User: What chemical problem does a binder face at this site on the metal-sulfur cluster assembly factor from Gammaproteobacteria?

Expert: It has to cover short helices and loops where hydrophobic side chains lie among exposed backbone and charged groups. Burying the former is favorable, while burying polar atoms without a partner carries a cost. All the structures and binding effects discussed here come from computation, and none is measured.

User: The target sequence is: MSAPDIGGRVRDALREVRDPCMTAAGLNLSIVDLGLLRAVRVDADRIEVDVTFTEPGCPFSHRLLDDLHRVLDGLPEAERTRLNIVWSPPWTPADMTATARGQFDAARQQLDPKTTRTIPVKEISR

The starting design, a 63-residue minibinder with three helices, is our first reference: SPVSKKEFKAMIKELKKEMKKKMPENYGEEQEELFDEMIEMFDQGYPEIVVRHLQFLMNLVLN

Co-folded model of the target and the binder:
């Protein structure tokens, strides 16, 4: 199986992995759709899977790590697959796919304009 | 400055209220359990981590 085919299969398998930190926000989306899967690098001897977090202190990171290991350990190529947690660049909502962004925007479109927060401008010495 | 448990729970209450109003189809028992776990972690000595995460969620949901 060629490297692009292996990379695609790994990405497809990871679509079942959800981020519990985003689930708490009502966004039960795969890490692929959230933009947390940063790379799948395949060579003859190794598959390197780079994953980030939405923030460095996610209280549910252990659940996410457990799910990542479960899925990767289930692959035919598991023995040569390595999981790497990467921290740069920091994740932002702009990293989400169009599908994930659409779900996020739809939830925000239910926002009553009168309930939108307005941050008061404090007097600033010039 | 540190967020008190009372302030933390009030922030959770406000976020729950807004999520139930704005995304009722995306709010259920799973979200309730995750928020309860955050409160437990606050009590167990991890207040900074859960406060940071709650602020992140509030920014994501309210903005």
């Amino acid at each position: 199986m060629s490297a692009p085919d292996i990379g695609g299969r790994v990405r497809d398998a990871l679509r079942e992995v959800r981020d519990p930190c985003m689930t708490a926000a009502g966004l039960n989306l795969s890490i692929v759709d959230l933009g947390l899967l940063r790379a799948v690098r395949v060579d003859a001897d190794r598959i390197e899977v780079d994953v980030t977090f939405t923030e460095p202190g996610c209280p549910f990171s252990h659940r996410l790590l457990d799910d990542l290991h479960r899925v990767l350990d289930g692959l035919p190529e598991a023995e040569r697959t390595r999981l790497n947690i990467v921290w740069s660049p920091p994740w932002t909502p702009a990293d989400m796919t169009a599908t994930a962004r659409g779900q996020f925007d739809a939830a925000r479109q239910q926002l009553d304009p009168k309930t939108t927060r307005t941050i008061p401008v404090k007097e600033i010495s010039r | 400055s540190p967020v008190s448990k009372k302030e933390f729970k009030a922030m959770i209450k406000e976020l729950k209220k807004e999520m139930k109003k704005k995304m009722p189809e995306n709010y259920g028992e799973e979200q309730e359990e995750l928020f309860d776990e955050m409160i437990e972690m606050f009590d167990q000595g991890y207040p900074e981590i859960v406060v940071r995460h709650l602020q992140f969620l509030m920014n994501l949901v309210l903005n």

Binder Met41, in helix 2, rests on target Pro59. If the p.Met41Val mutant were built, would it outdo the reference?

Expert: Probably not; they are predicted to be even. The shorter valine still reaches Pro59, although binder Ile49 loses that proline and binder Leu57 loses target Ala25. The reference stays.

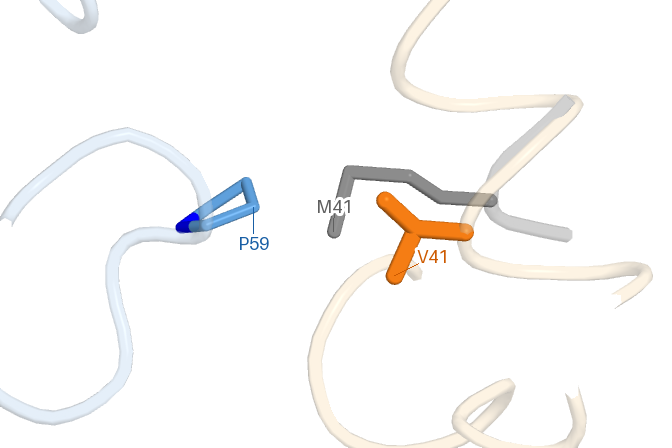
Binder mutation p.Met41Val beside target Pro59, with the old side chain gray, the new one orange and target residues blue. These views use one predicted model apiece and draw its polar contacts as dashes; the text follows the consensus of the predictions, so the two can differ.

User: Binder Lys22, in helix 1, touches target Leu111. In helix 2, Glu30 touches target Thr23 and Phe35 grazes target Ala24. Is binding gained or reduced with p.Lys22Asp/p.Glu30Met/p.Phe35Trp?

Expert: Reduced, in the prediction. No reliable bound arrangement emerges, so there are no new contacts to interpret, and no single mutation can be blamed.

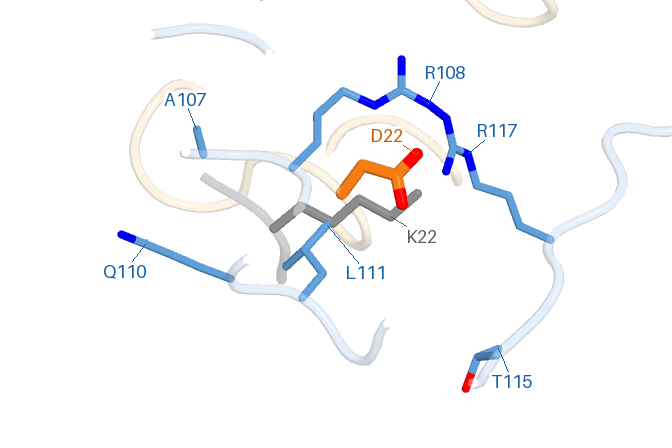
Binder p.Lys22Asp near target Gln110, Leu111 and Arg117.

User: Take Glu30 alone, lying against target Thr23. Is binding better after p.Glu30Ile, or not?

Expert: Not better; it is modelled as unchanged. Isoleucine keeps the Thr23 contact, suggesting that the carboxylate is dispensable. Gains elsewhere, including a salt bridge from binder Glu33 to target Arg63, bring no net advantage.

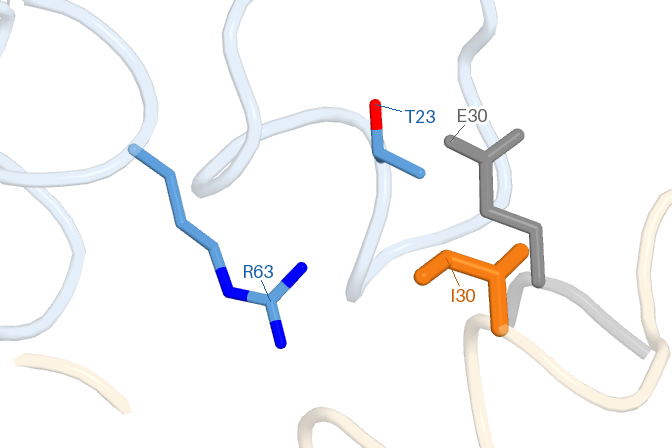
Binder p.Glu30Ile with target Thr23 and Arg63.

User: Binder His53, in helix 3, touches target Cys21, Glu55 and Pro59, and hydrogen-bonds to Glu55. Would p.His53Phe beat the reference?

Expert: Most likely, yes, and by a large predicted margin. Phenylalanine gives up the hydrogen bond and settles against target Cys21, Ala24, Pro59 and Phe60. That surface is mostly nonpolar, so a hydrocarbon ring probably suits it better than an imidazole, whose nitrogens must shed water to be buried. This mutant becomes the reference.

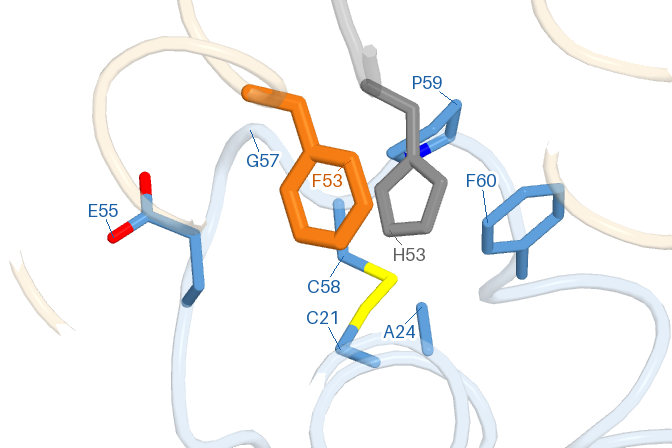
Binder p.His53Phe among target Cys21, Ala24, Glu55, Pro59 and Phe60.

User: Binder Glu30 still lies on target Thr23. Does p.Glu30Arg gain binding or reduce it?

Expert: It reduces predicted binding. The Thr23 contact goes, and the new arginine sits close to target Arg63. Since neutral isoleucine is tolerated here, repulsion between positive charges is a likelier cause than loss of the acid.

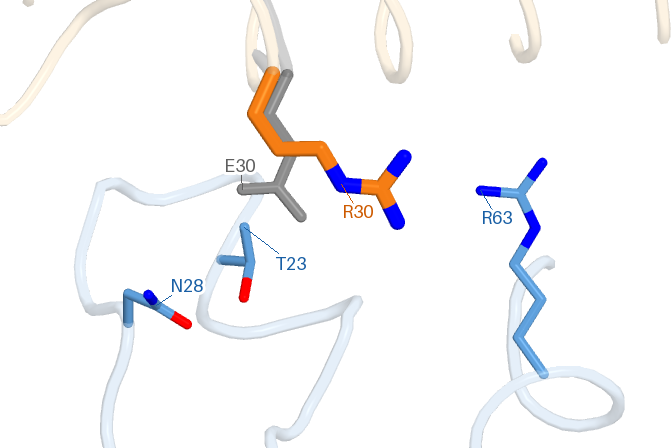
Binder p.Glu30Arg near target Thr23, Asn28 and Arg63.

User: With Phe53 in place, binder Met41 still rests on target Pro59. Is binding better after p.Met41Val, or not?

Expert: Better, yes, according to the model. Valine keeps Pro59 while the binder shifts. Binder Arg52 forms a salt bridge with target Glu55, Phe53 gains Glu55 but loses Ala24, and Ile49 reaches target Gly57. The smaller side chain may let the binder reseat around Phe53, which would explain why the same mutation is neutral alongside His53. This is the new reference.

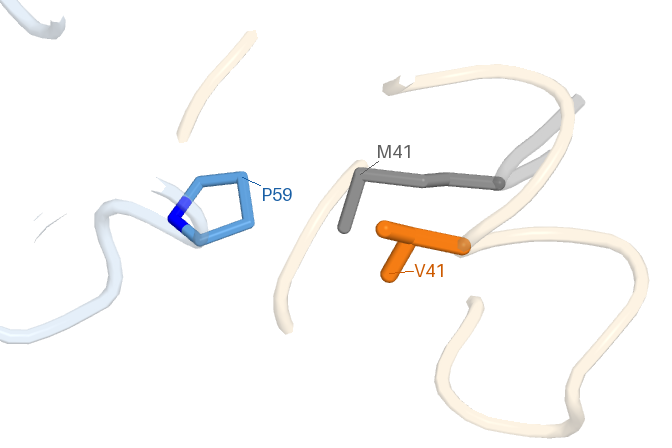
Binder p.Met41Val against target Pro59.

User: Binder Leu34, in helix 2, lies across target Thr23, Ala24 and Phe60. Glu7 in helix 1 and Gln55 in helix 3 have no lasting target contact. Would a p.Glu7Leu/p.Leu34Phe/p.Gln55Asp mutant bind more tightly than the reference?

Expert: Probably not; it is expected to fall short. Phe34 keeps leucine's partners and adds target Pro20, while the other new residues stay off the interface. Binder Leu57 loses target Ala24. The ring may be too bulky, but its effect cannot be separated from the others.

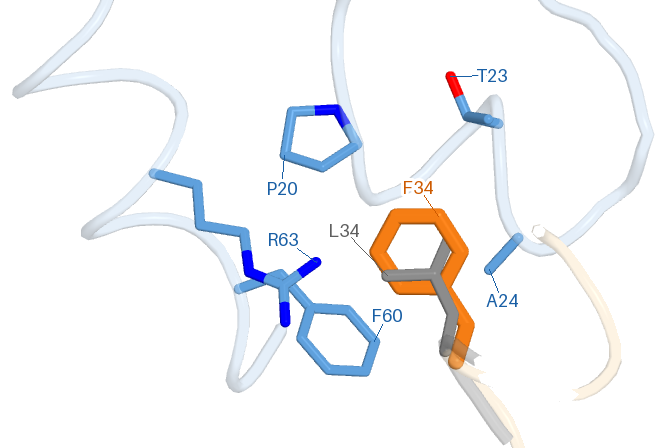
Binder p.Leu34Phe with target Pro20, Thr23, Ala24 and Phe60.

User: Is binding gained or reduced with p.Leu34Ile, at that same spot on target Thr23, Ala24 and Phe60?

Expert: Reduced, the model says. Isoleucine touches the same residues, so the contacts don't explain it. Branching next to the backbone may fit less well, and is generally less favorable in a helix.

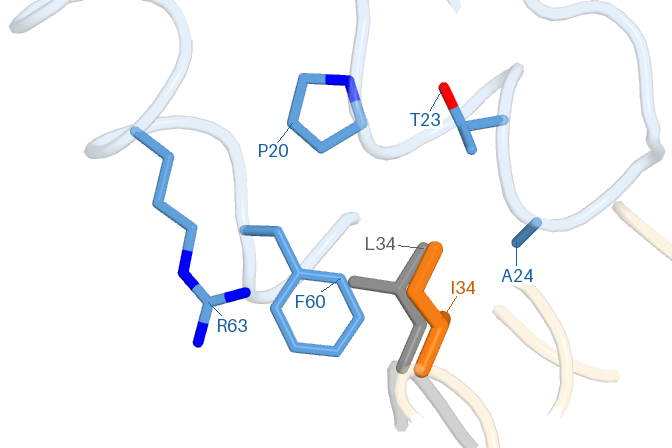
Binder p.Leu34Ile facing target Thr23, Ala24 and Phe60.

User: Binder Gln31, in helix 2, hydrogen-bonds to the backbone of target Thr23. Does p.Gln31Tyr improve binding, or not?

Expert: It does not; predicted binding is far worse, and the model finds no convincing placement for the binder. A rigid ring probably cannot reproduce the bond that glutamine's slender amide makes so near the target backbone.

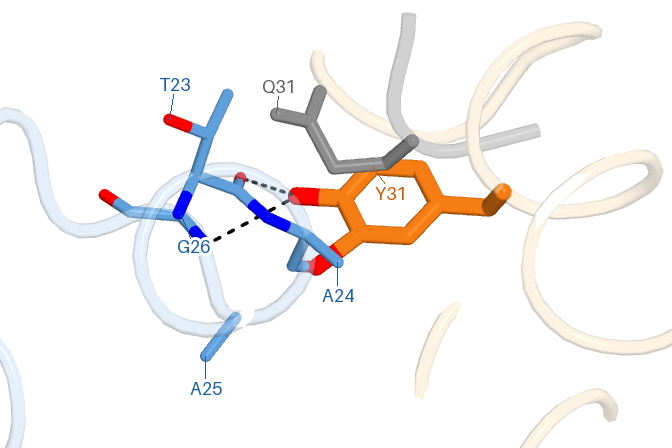
Binder p.Gln31Tyr beside target Thr23, Ala24, Ala25 and Gly26.

User: Binder Glu18, in helix 1, has no regular partner on the target. If made, would p.Glu18Ala surpass the reference?

Expert: Probably not; they come out level in the prediction. Alanine only brushes target Leu111, so this position seems to contribute little.

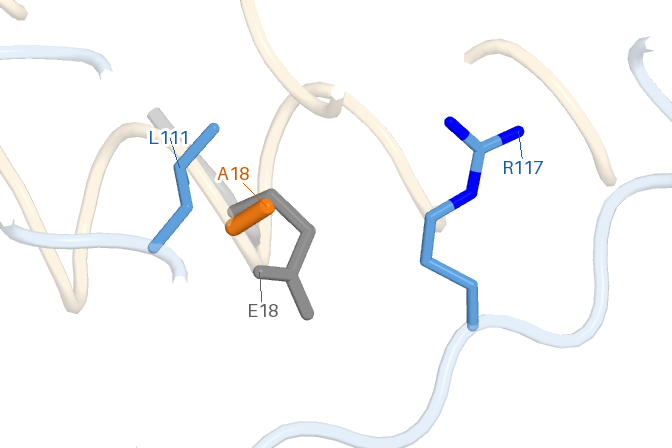
Binder p.Glu18Ala near target Leu111 and Arg117.

User: Back to binder Leu34, on target Thr23, Ala24 and Phe60. Does p.Leu34Tyr strengthen binding or weaken it?

Expert: It weakens computed binding. Like phenylalanine, tyrosine adds target Pro20, and here binder Val61 loses target Ala25. With isoleucine also falling short, the spot appears to prefer leucine's particular shape over a wider reach.

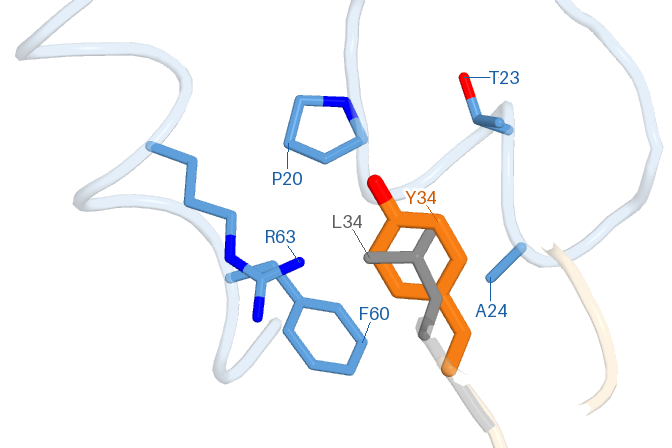
Binder p.Leu34Tyr with target Pro20, Thr23, Ala24 and Phe60.

User: Binder Ile49, in helix 3, touches target Gly57. Glu25, in the loop after helix 1, and Leu62, in helix 3, make no consistent contact. Is binding better after p.Glu25His/p.Ile49Met/p.Leu62Met, or not?

Expert: Better, yes, as predicted. His25 lies against target Gln110 and forms a backbone hydrogen bond with it. Flexible Met49 spans target Gly57 and Pro59, and binder Phe53 regains target Ala24, while Met62 stays clear. Either His25 or Met49 could plausibly help, but neither is tested alone. All three mutations enter the reference.

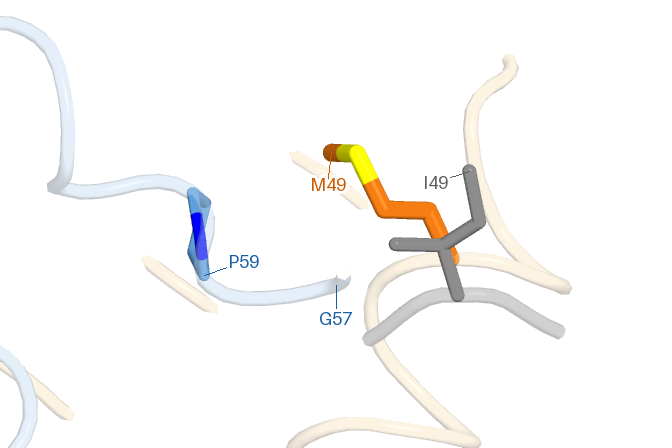
Binder p.Ile49Met beside target Gly57 and Pro59.

User: Binder Gln31 now touches target Gly26 as well as bonding to the Thr23 backbone. Would p.Gln31Lys bind better than the reference?

Expert: Probably not; it is predicted to fall far short. Lysine keeps Gly26 but loses the hydrogen bond, and new contacts with target Leu111 and Phe104 elsewhere do not compensate. Together with the tyrosine result, this suggests that the amide's bond to the backbone anchors helix 2.

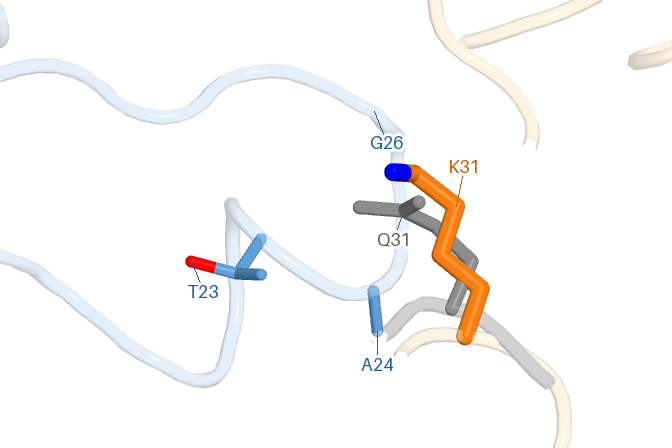
Binder p.Gln31Lys with target Thr23, Ala24 and Gly26.

User: Binder Phe35 skims target Ala24, Met38 in helix 2 leans on target Phe60, and Arg52 in helix 3 pairs with target Glu55. Is binding gained or reduced with p.Phe35Ile/p.Met38Tyr/p.Arg52Asn?

Expert: Greatly reduced, in the model. Ile35 remains marginal, Tyr38 touches target Pro59 and Phe60, and Asn52 leaves Glu55 without that salt bridge. Binder Phe53 loses target Ala24 and Phe60, and binder Phe56 loses target Met22. Crowding by tyrosine and the missing charge pair may both contribute.

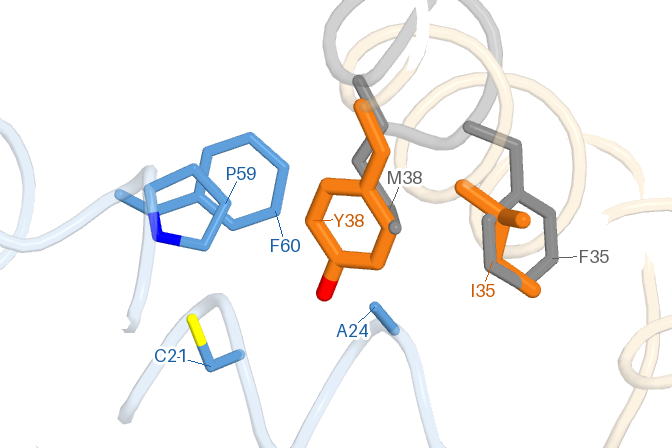
Binder p.Met38Tyr and p.Phe35Ile near target Cys21, Ala24, Pro59 and Phe60.

User: Binder Leu60, in helix 3, sits against target Met22 and Phe104. Is binding any better after p.Leu60Ile?

Expert: No better; the prediction is about unchanged. Isoleucine keeps Phe104 and lets go of Met22. This position seems more forgiving of shape than binder position 34, but the reference keeps leucine.

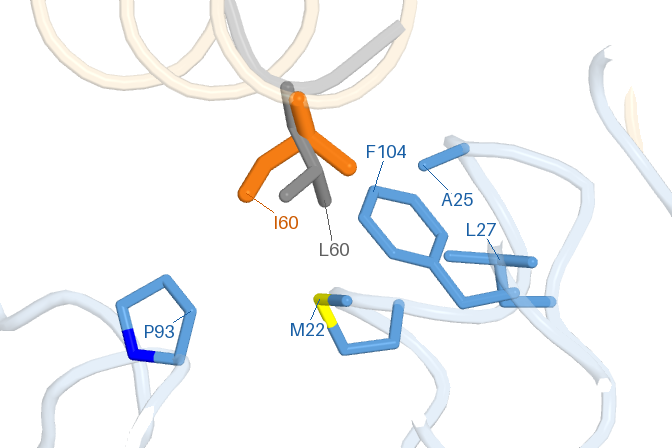
Binder p.Leu60Ile with target Met22 and Phe104.

User: Binder Glu30 touches target Thr23. Glu37, also in helix 2, lies on target Phe60 and pairs with Arg63, and binder Arg52 pairs with target Glu55. Would a p.Glu30Ile/p.Glu37Lys/p.Arg52Glu mutant come out ahead?

Expert: Probably not; its expected binding is weaker. Ile30 touches target Thr23 and Ala24, Lys37 moves to target Pro59, and Glu52 faces the like charge of Glu55. Both salt bridges vanish and the binder shifts: its Asn26 loses the target Gly26 backbone, and its Gln31 switches from Thr23 to Ala24. Ile30 alone is neutral in the starting design, so the charge reversals are the likelier cause.

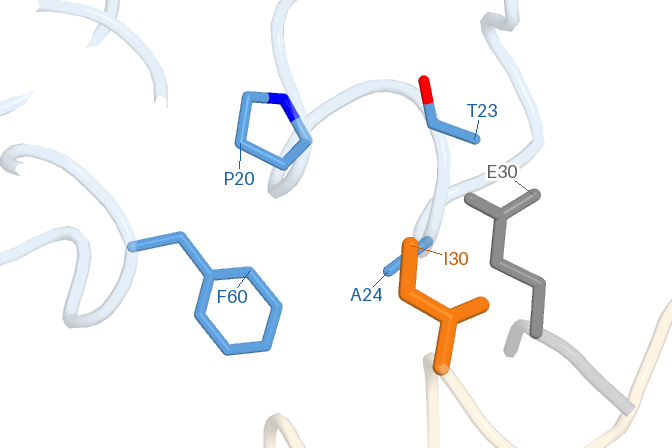
Binder p.Glu30Ile near target Pro20, Thr23, Ala24 and Phe60.

User: Binder Glu7 makes no stable contact, Val41 rests on target Pro59, and Leu57 in helix 3 covers target Ala24 and Ala25. Does p.Glu7Leu/p.Val41Tyr/p.Leu57Phe raise binding or lower it?

Expert: It lowers predicted binding sharply. Tyr41 keeps Pro59 and hydrogen-bonds to target His62, Phe57 adds target Cys21, and Leu7 stays away. Meanwhile binder Met49, Phe53 and Phe56 lose target Pro59, Ala24 and Met22, respectively. The larger rings may prop the interface open, though neither is isolated.

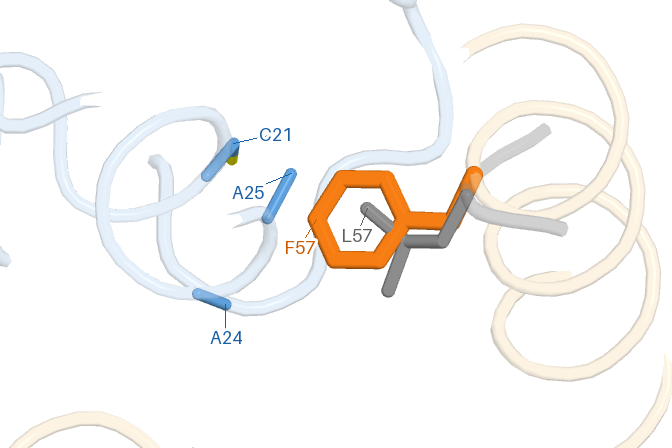
Binder p.Leu57Phe against target Cys21, Ala24 and Ala25.

User: Binder Glu14, in helix 1, has no persistent target contact. Is binding better after p.Glu14Met, or not?

Expert: Not better; computed binding stays about the same. Methionine finds no lasting partner either, so its added hydrophobicity presumably goes unused.

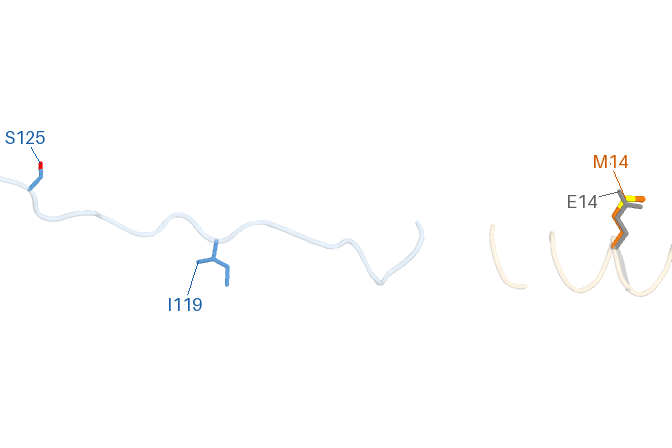
Binder p.Glu14Met with target Ile119 and Ser125.

User: Which design comes out best overall?

Expert: The one carrying p.Glu25His/p.Met41Val/p.Ile49Met/p.His53Phe/p.Leu62Met. It is predicted to bind far better than the start, with a confidently modelled interface.

Its sequence is: SPVSKKEFKAMIKELKKEMKKKMPHNYGEEQEELFDEMIEVFDQGYPEMVVRFLQFLMNLVMN

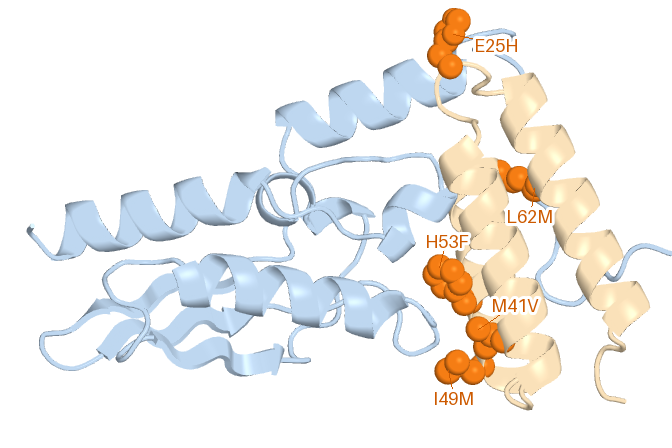
The final complex, with the target pale blue, the binder pale orange and side chains that differ from the start as orange spheres.

User: What does this target want from a binder?

Expert: The predictions favor a snug hydrophobic center, above all phenylalanine at binder position 53, against target Cys21, Ala24 and the stretch from Glu55 to Phe60. Around it they favor leucine at 34 and, with Phe53 present, compact valine at 41. Binder Met38, Met49, Phe56 and Leu57 complete this surface, though their separate contributions are untested, and position 60 accepts leucine or isoleucine.

Among polar contacts, the strongest case is for glutamine at 31, bonded to the target Thr23 backbone. The best design also pairs binder Glu37 with target Arg63 and binder Arg52 with target Glu55, while its loop residues His25 and Asn26 hydrogen-bond to target Gln110 and Gly26.

The predictions argue against replacing Gln31 or Leu34 and against a positive charge at 30. Less firmly, since the mutations come in groups, they discourage breaking the salt bridges or adding aromatic bulk at 38, 41 or 57, where a ring can gain contacts while its neighbors lose theirs.